Student: What is the target, and where is the site of interest?

Tutor: It is a bacterial plasmid stabilization protein. The site is a mostly helical surface in its N-terminal portion.

Student: Here is the target sequence: MNIEFTKRFRKEFHQLANIGNLAVLVNNAIENILTAKTVSEIKNLKKMTGYKDYYRIRVGSYRIGVKIVNSTVIFSVFDHRKDIYKRFP

And the starting binder, a nanobody numbered sequentially along its chain: QVQLVESGGGLVQAGGSLRLSCAASGSNLSIIYAGWYRQAPGKQRELVAAILVFDYLLYADSVKGRFTISRDNAKNTVYLQMNSLKPGDTAVYYCNLYVRYSGQPEDYWGQGTQVTVSS

In silico complex, binder last:
Amino acid sequence: MNIEFTKRFRKEFHQLANIGNLAVLVNNAIENILTAKTVSEIKNLKKMTGYKDYYRIRVGSYRIGVKIVNSTVIFSVFDHRKDIYKRFP
Amino acid sequence: QVQLVESGGGLVQAGGSLRLSCAASGSNLSIIYAGWYRQAPGKQRELVAAILVFDYLLYADSVKGRFTISRDNAKNTVYLQMNSLKPGDTAVYYCNLYVRYSGQPEDYWGQGTQVTVSS
């Protein structure tokens, strides 16, 4: 599937990338999505209750908020599991 | 079909330098992600250096300041410049490239190149 990144995600990635192995975990999620042919093949993905096309991907204690439309996964936010729901969708 | 050709390994004295190369064969391809891994006998394979999303460069703590990852998109080649080599750097080095050739990108691994650092 295809991937796009928002400006917000890019900013949050740069803020968090040096924490532990997060940059590696994010890269692994990107690789999984790039090889996936369907949404069901995306690992660690959960739909966000009450929102169409919005999902989250688990990366350690952090979450990537994504919107999935037309076989494209849009990386929208990157935050700690405790905080992701405050700002996404 | 895409193939990776690794080169630049060999035997070097401690304090020396080597430059590893990993070239993706083919035309009209793009490298999406690039990484170098190494595996010493009896150890798990470890990430050495990577070019990640947004050109974020990642290095293992053990090689930071000594190794430099780079790429030449015109040649579809990724490099690992290894300076100030130590005996502990002895390992088989593997390149890992995520390449778009046609359609969906695919994950490719080199066969490995031996680097041996003598004291």

What kind of evidence do we have?

Tutor: Every structure and outcome is a computed prediction, with no binding measurements behind it. Each variant is compared with the reference, the best design so far.

Student: What does tyrosine 56 to tryptophan do, in the binder's CDR2 loop?

Tutor: Computed binding goes down. Neither the starting design nor this variant settles reliably on the target, so no contact explains the cost of the larger ring.

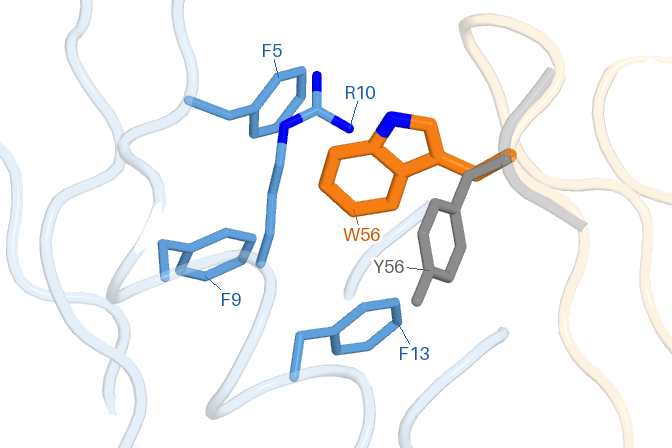
Tyrosine 56 to tryptophan, with the old binder laid onto the new pose, the old side chain gray, the new one orange, and target Phe5, Phe9, Arg10 and Phe13 blue. Here and below, any dashes link polar atoms that lie close in one sampled model; the description keeps to bonds found in a majority of the models.

Student: And asparagine 96 to aspartate, in CDR3?

Tutor: This is expected to be a weaker binder. The substitution adds a negative charge with little change in shape, but the placement remains too uncertain to say why that hurts.

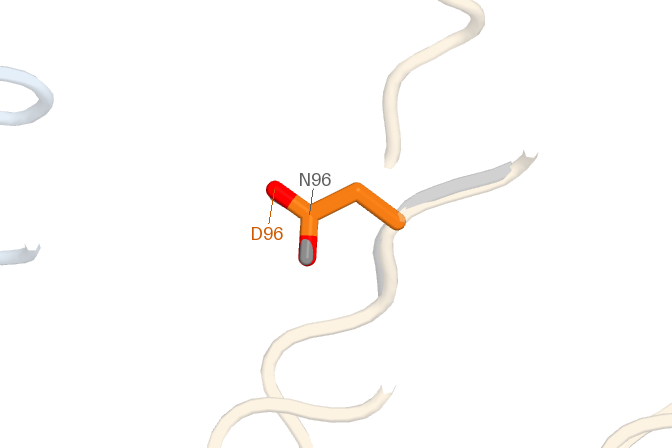
Asparagine 96 to aspartate, with the old binder laid onto the new pose and no target residue near enough to draw.

Student: What about leucine 52 to proline with phenylalanine 54 to tryptophan, both in CDR2?

Tutor: The pair sends computed binding down. Proline restricts the backbone and tryptophan adds bulk, but neither can be singled out, and there is still no dependable pose.

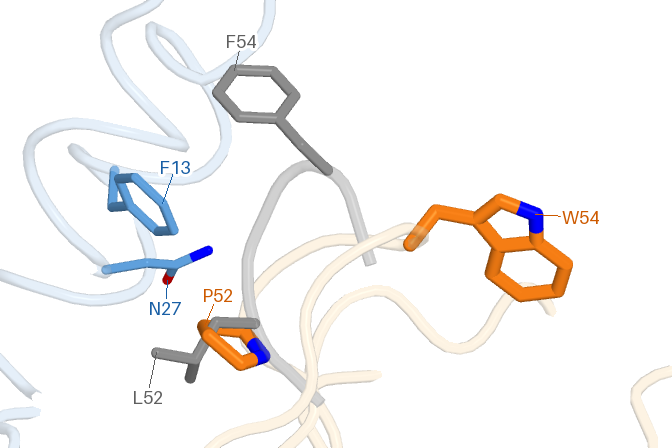
Leucine 52 to proline and phenylalanine 54 to tryptophan near target Phe13 and Asn27, with the old binder laid onto the new pose.

Student: Suppose we combine leucine 52 to asparagine with glutamine 104 to phenylalanine?

Tutor: Computed binding again goes down. CDR2 gains a polar group and CDR3 an aromatic ring, with no trustworthy contacts to interpret.

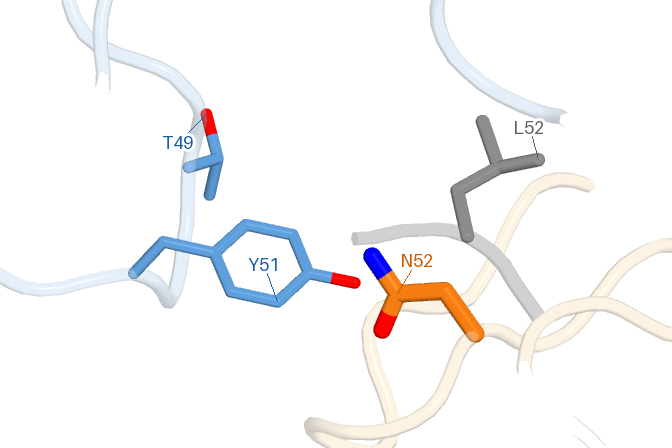
Leucine 52 to asparagine near target Thr49 and Tyr51, with the old binder laid onto the new pose.

Student: How does leucine 52 to tyrosine fare alone?

Tutor: It too is expected to be a weaker binder. A branched side chain becomes a larger aromatic one, but the uncertain placement leaves the cause open.

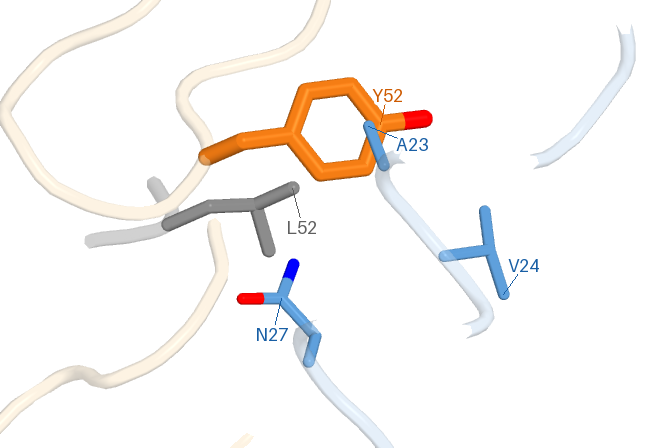
Leucine 52 to tyrosine beside target Ala23, Val24 and Asn27.

Student: What happens with proline 105 to asparagine, in CDR3?

Tutor: Computed binding is about unchanged. Removing proline's backbone constraint yields no convincing pose, and the starting design remains the reference.

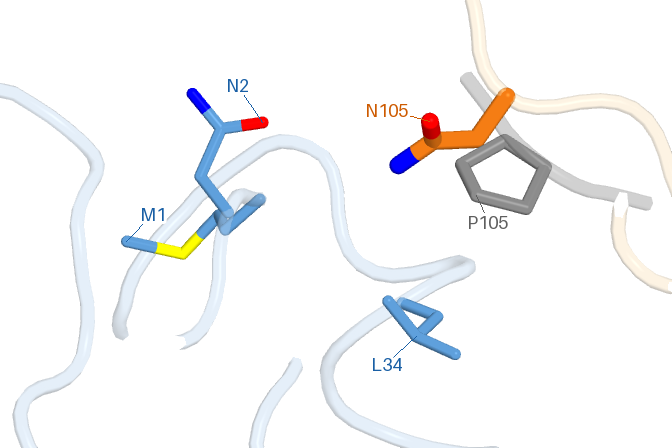
Proline 105 to asparagine beside target Met1, Asn2 and Leu34.

Student: And tyrosine 98 to phenylalanine with valine 99 to isoleucine, in the same loop?

Tutor: Computed binding goes up sharply, and this variant becomes the reference. The nanobody now has a well-defined pose, with its Phe98 against target Glu31 and Thr35, while its Ile99 makes no consistent contact. Losing the hydroxyl may let the ring pack without burying a polar group, or isoleucine may help shape the loop. The substitutions come together, so neither gets sole credit.

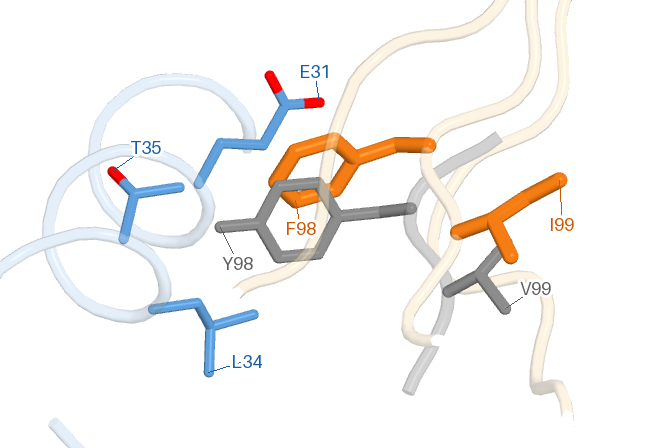
Tyrosine 98 to phenylalanine and valine 99 to isoleucine, with target Glu31, Leu34 and Thr35.

Student: From there, what does arginine 100 to tyrosine do?

Tutor: It is expected to give a weaker binder. In CDR3, Arg100 only grazes target Leu34, and Tyr100 only brushes target Asn2. Such faint contacts do not explain the loss.

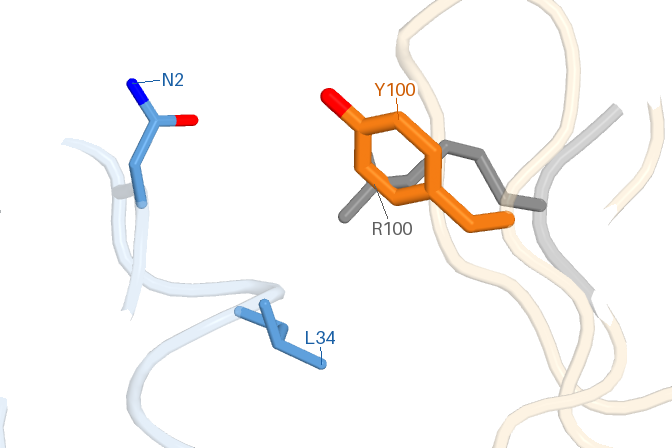
Arginine 100 to tyrosine beside target Asn2 and Leu34.

Student: What about tyrosine 56 to leucine?

Tutor: Computed binding goes down steeply. In the reference, binder Tyr56 lies against target Phe13, Ala17 and Ala23, whereas with leucine the nanobody has no reliable placement. The shorter, nonaromatic side chain probably cannot span that hydrophobic patch.

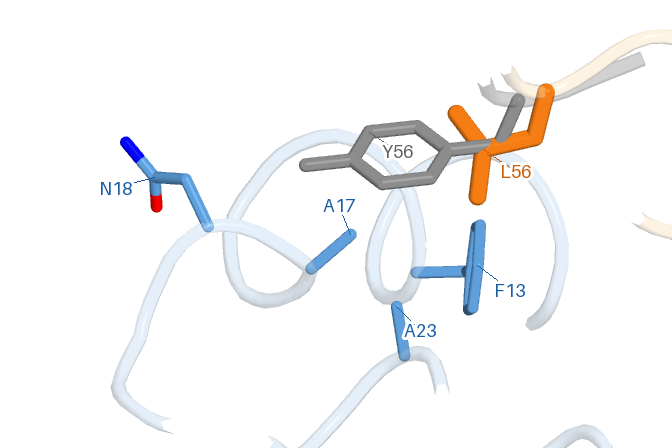
Tyrosine 56 to leucine, with the variant laid onto the reference pose near target Phe13, Ala17, Asn18 and Ala23.

Student: And leucine 52 to isoleucine together with phenylalanine 54 to isoleucine?

Tutor: A much weaker binder is expected, and the pose becomes uncertain. Binder Leu52 normally rests on target Ala23 and Asn27, while binder Phe54 nestles among target Phe5, Phe9, Arg10 and Phe13. Both replacements are hydrophobic, which suggests that shape matters too, though we cannot tell which does the damage.

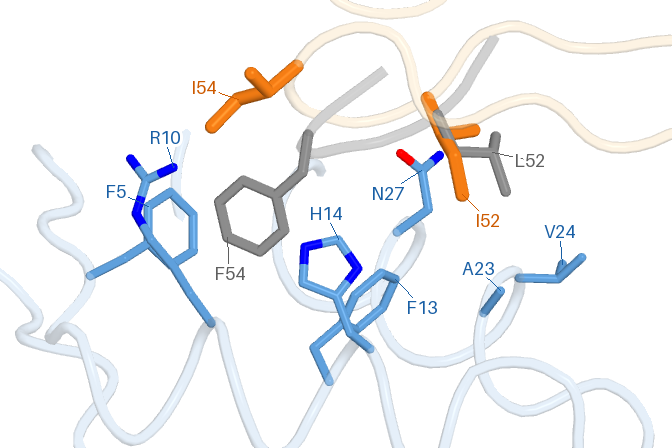
Leucine 52 and phenylalanine 54 each to isoleucine, with the variant laid onto the reference pose near target Phe5, Arg10, Phe13, Ala23 and Asn27.

Student: How does phenylalanine 54 to tyrosine compare with the reference?

Tutor: Computed binding goes far down. One added hydroxyl is enough to lose the defined pose. The target's cluster of phenylalanines may offer it neither room nor a hydrogen-bond partner.

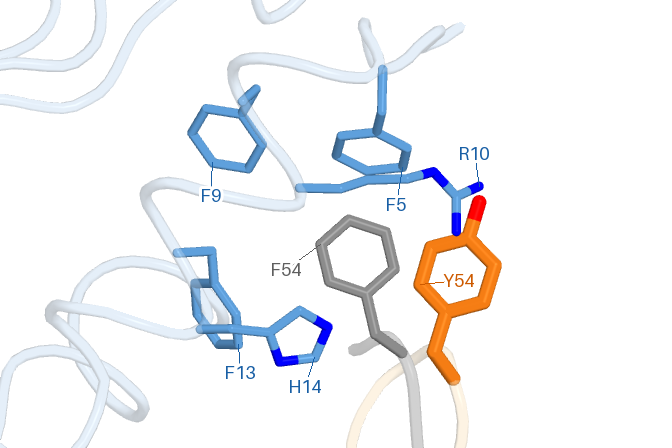
Phenylalanine 54 to tyrosine, with the variant laid onto the reference pose near target Phe5, Phe9, Arg10, Phe13 and His14.

Student: In CDR1, what comes of isoleucine 32 to threonine?

Tutor: Computed binding holds about level, and the reference keeps isoleucine. Binder Ile32 sits against target Leu34, which the smaller, more polar threonine scarcely reaches. That contact seems to contribute little.

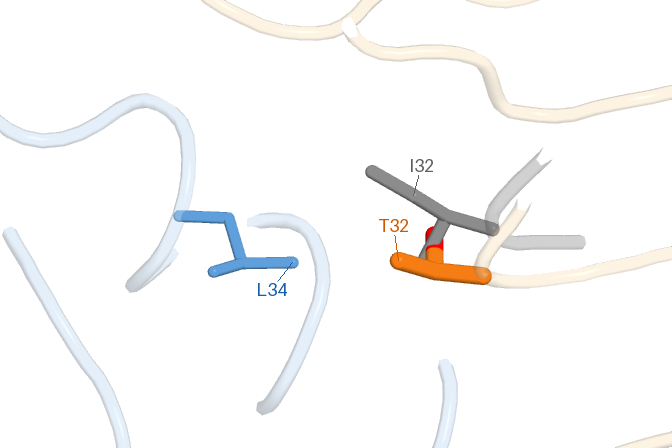
Isoleucine 32 to threonine beside target Leu34.

Student: What about leucine 58 to arginine, in CDR2, with phenylalanine 98 to methionine?

Tutor: This variant is expected to be a far weaker binder, and it has no dependable pose. In the reference, binder Leu58 just skims target Val24, while binder Phe98 presses on target Glu31 and Thr35. Trading a rigid ring for a flexible chain could spoil that packing, but the new charge at 58 could also be responsible.

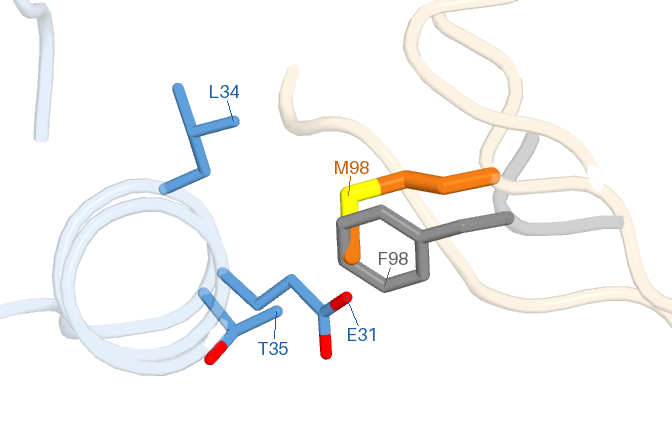
Phenylalanine 98 to methionine beside target Glu31, Leu34 and Thr35.

Student: And aspartate 107 to threonine, in CDR3?

Tutor: Computed binding goes up, making this the new reference. Binder Asp107 lies near target Glu31, and both are negatively charged. Neutral threonine makes no lasting contact with the target, so the gain probably comes from removing repulsion.

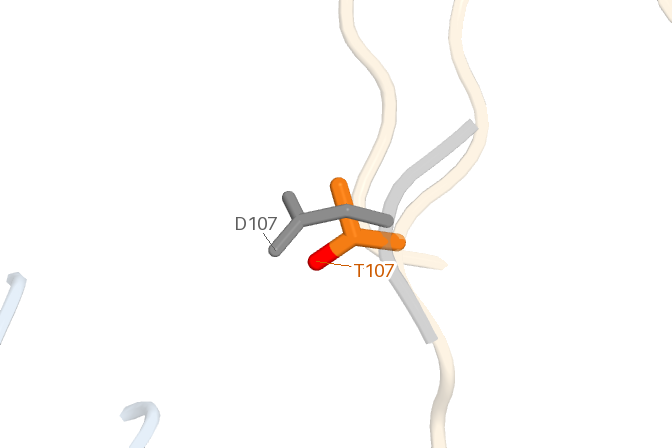
Aspartate 107 to threonine, with no target residue near enough to draw.

Student: What does proline 105 to alanine do?

Tutor: The variant is expected to be a stronger binder and takes over as the reference. Alanine lies against target Leu34 just as proline does, but binder Arg100 now packs against Leu34 too and gains a hydrogen bond to target Asn2. Releasing the proline may let CDR3 settle more closely. Asparagine at 105 also removes the proline, without benefit, but in a design that lacks a defined pose to refine.

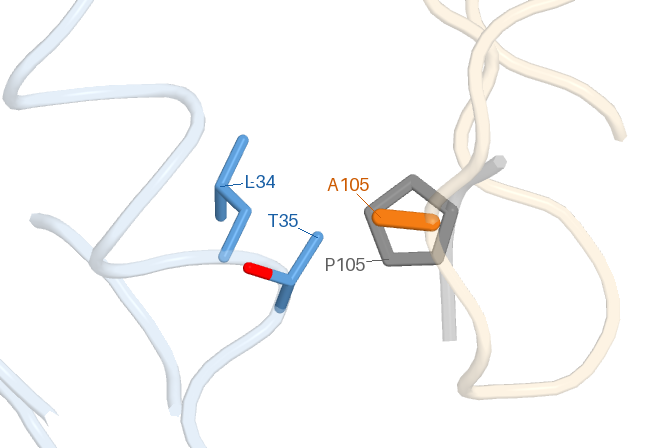
Proline 105 to alanine beside target Leu34 and Thr35.

Student: How does phenylalanine 54 to tyrosine fare in this reference?

Tutor: Computed binding once more goes down heavily, so phenylalanine stays. The nanobody adopts a different pose, with its Tyr54 against target Leu34, away from Phe5, Phe9, Arg10 and Phe13. This again suggests that the aromatic cluster accommodates a hydroxyl poorly.

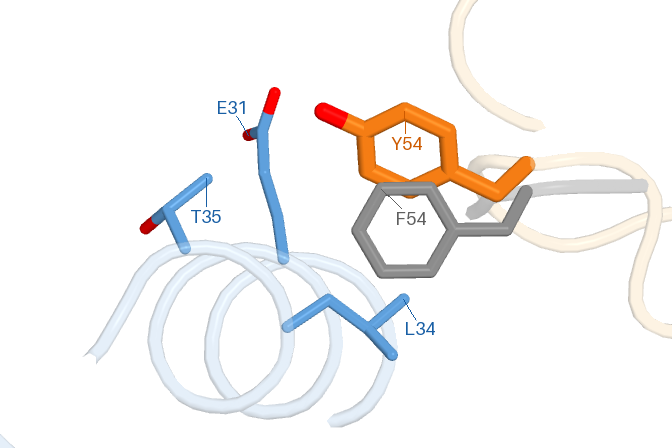
Phenylalanine 54 to tyrosine near target Glu31, Leu34 and Thr35, with the old binder laid onto the new pose.

Student: And glutamate 106 to alanine, in CDR3?

Tutor: Computed binding hardly moves, so the reference stands. Neither side chain keeps contact with the target. Removing a negative charge apparently helps at neighboring 107 because of where that charge sits.

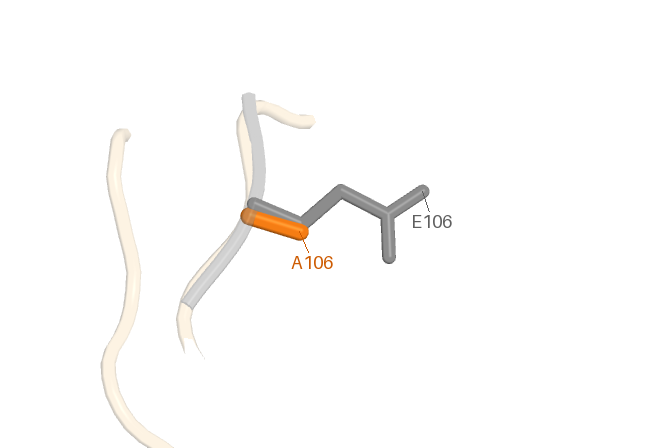
Glutamate 106 to alanine, with no target residue near enough to draw.

Student: Which design comes out best overall?

Tutor: The one carrying tyrosine 98 to phenylalanine, valine 99 to isoleucine, proline 105 to alanine and aspartate 107 to threonine. It is expected to be a far stronger binder than the start, and its interface is predicted with confidence.

Its sequence is: QVQLVESGGGLVQAGGSLRLSCAASGSNLSIIYAGWYRQAPGKQRELVAAILVFDYLLYADSVKGRFTISRDNAKNTVYLQMNSLKPGDTAVYYCNLFIRYSGQAETYWGQGTQVTVSS

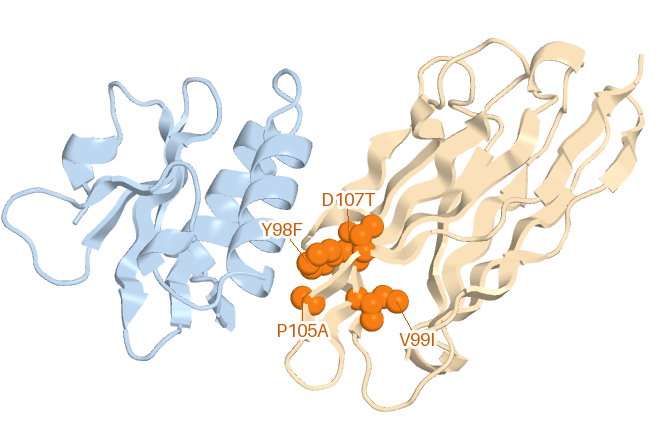
The whole final complex, with the target pale blue, the binder pale orange and the side chains that differ from the start as orange spheres.

Student: So what does this target want from a binder?

Tutor: The predictions favor closely fitted, mostly hydrophobic packing on two patches. On the first, CDR2 puts Phe54 among target Phe5, Phe9, Arg10 and Phe13. Binder Tyr56 covers target Phe13, Ala17 and Ala23 and hydrogen-bonds to the backbone of Ala17. Two aliphatic binder residues fill in around these rings: Leu52 on target Ala23 and Asn27, and Val53, which is never varied, on target Phe5, Phe13 and Ile30.

On the second, CDR3 lays Phe98 across target Glu31, Leu34 and Thr35. The predictions favor that ring paired with isoleucine at 99, along with a small alanine at 105, a neutral residue at 107, and an arginine at 100 that reaches target Asn2 and Leu34. Binder positions 32 and 106 look more tolerant.

They disfavor a hydroxyl on the binder's ring at 54, leucine in place of its ring at 56, and a negative charge close to target Glu31.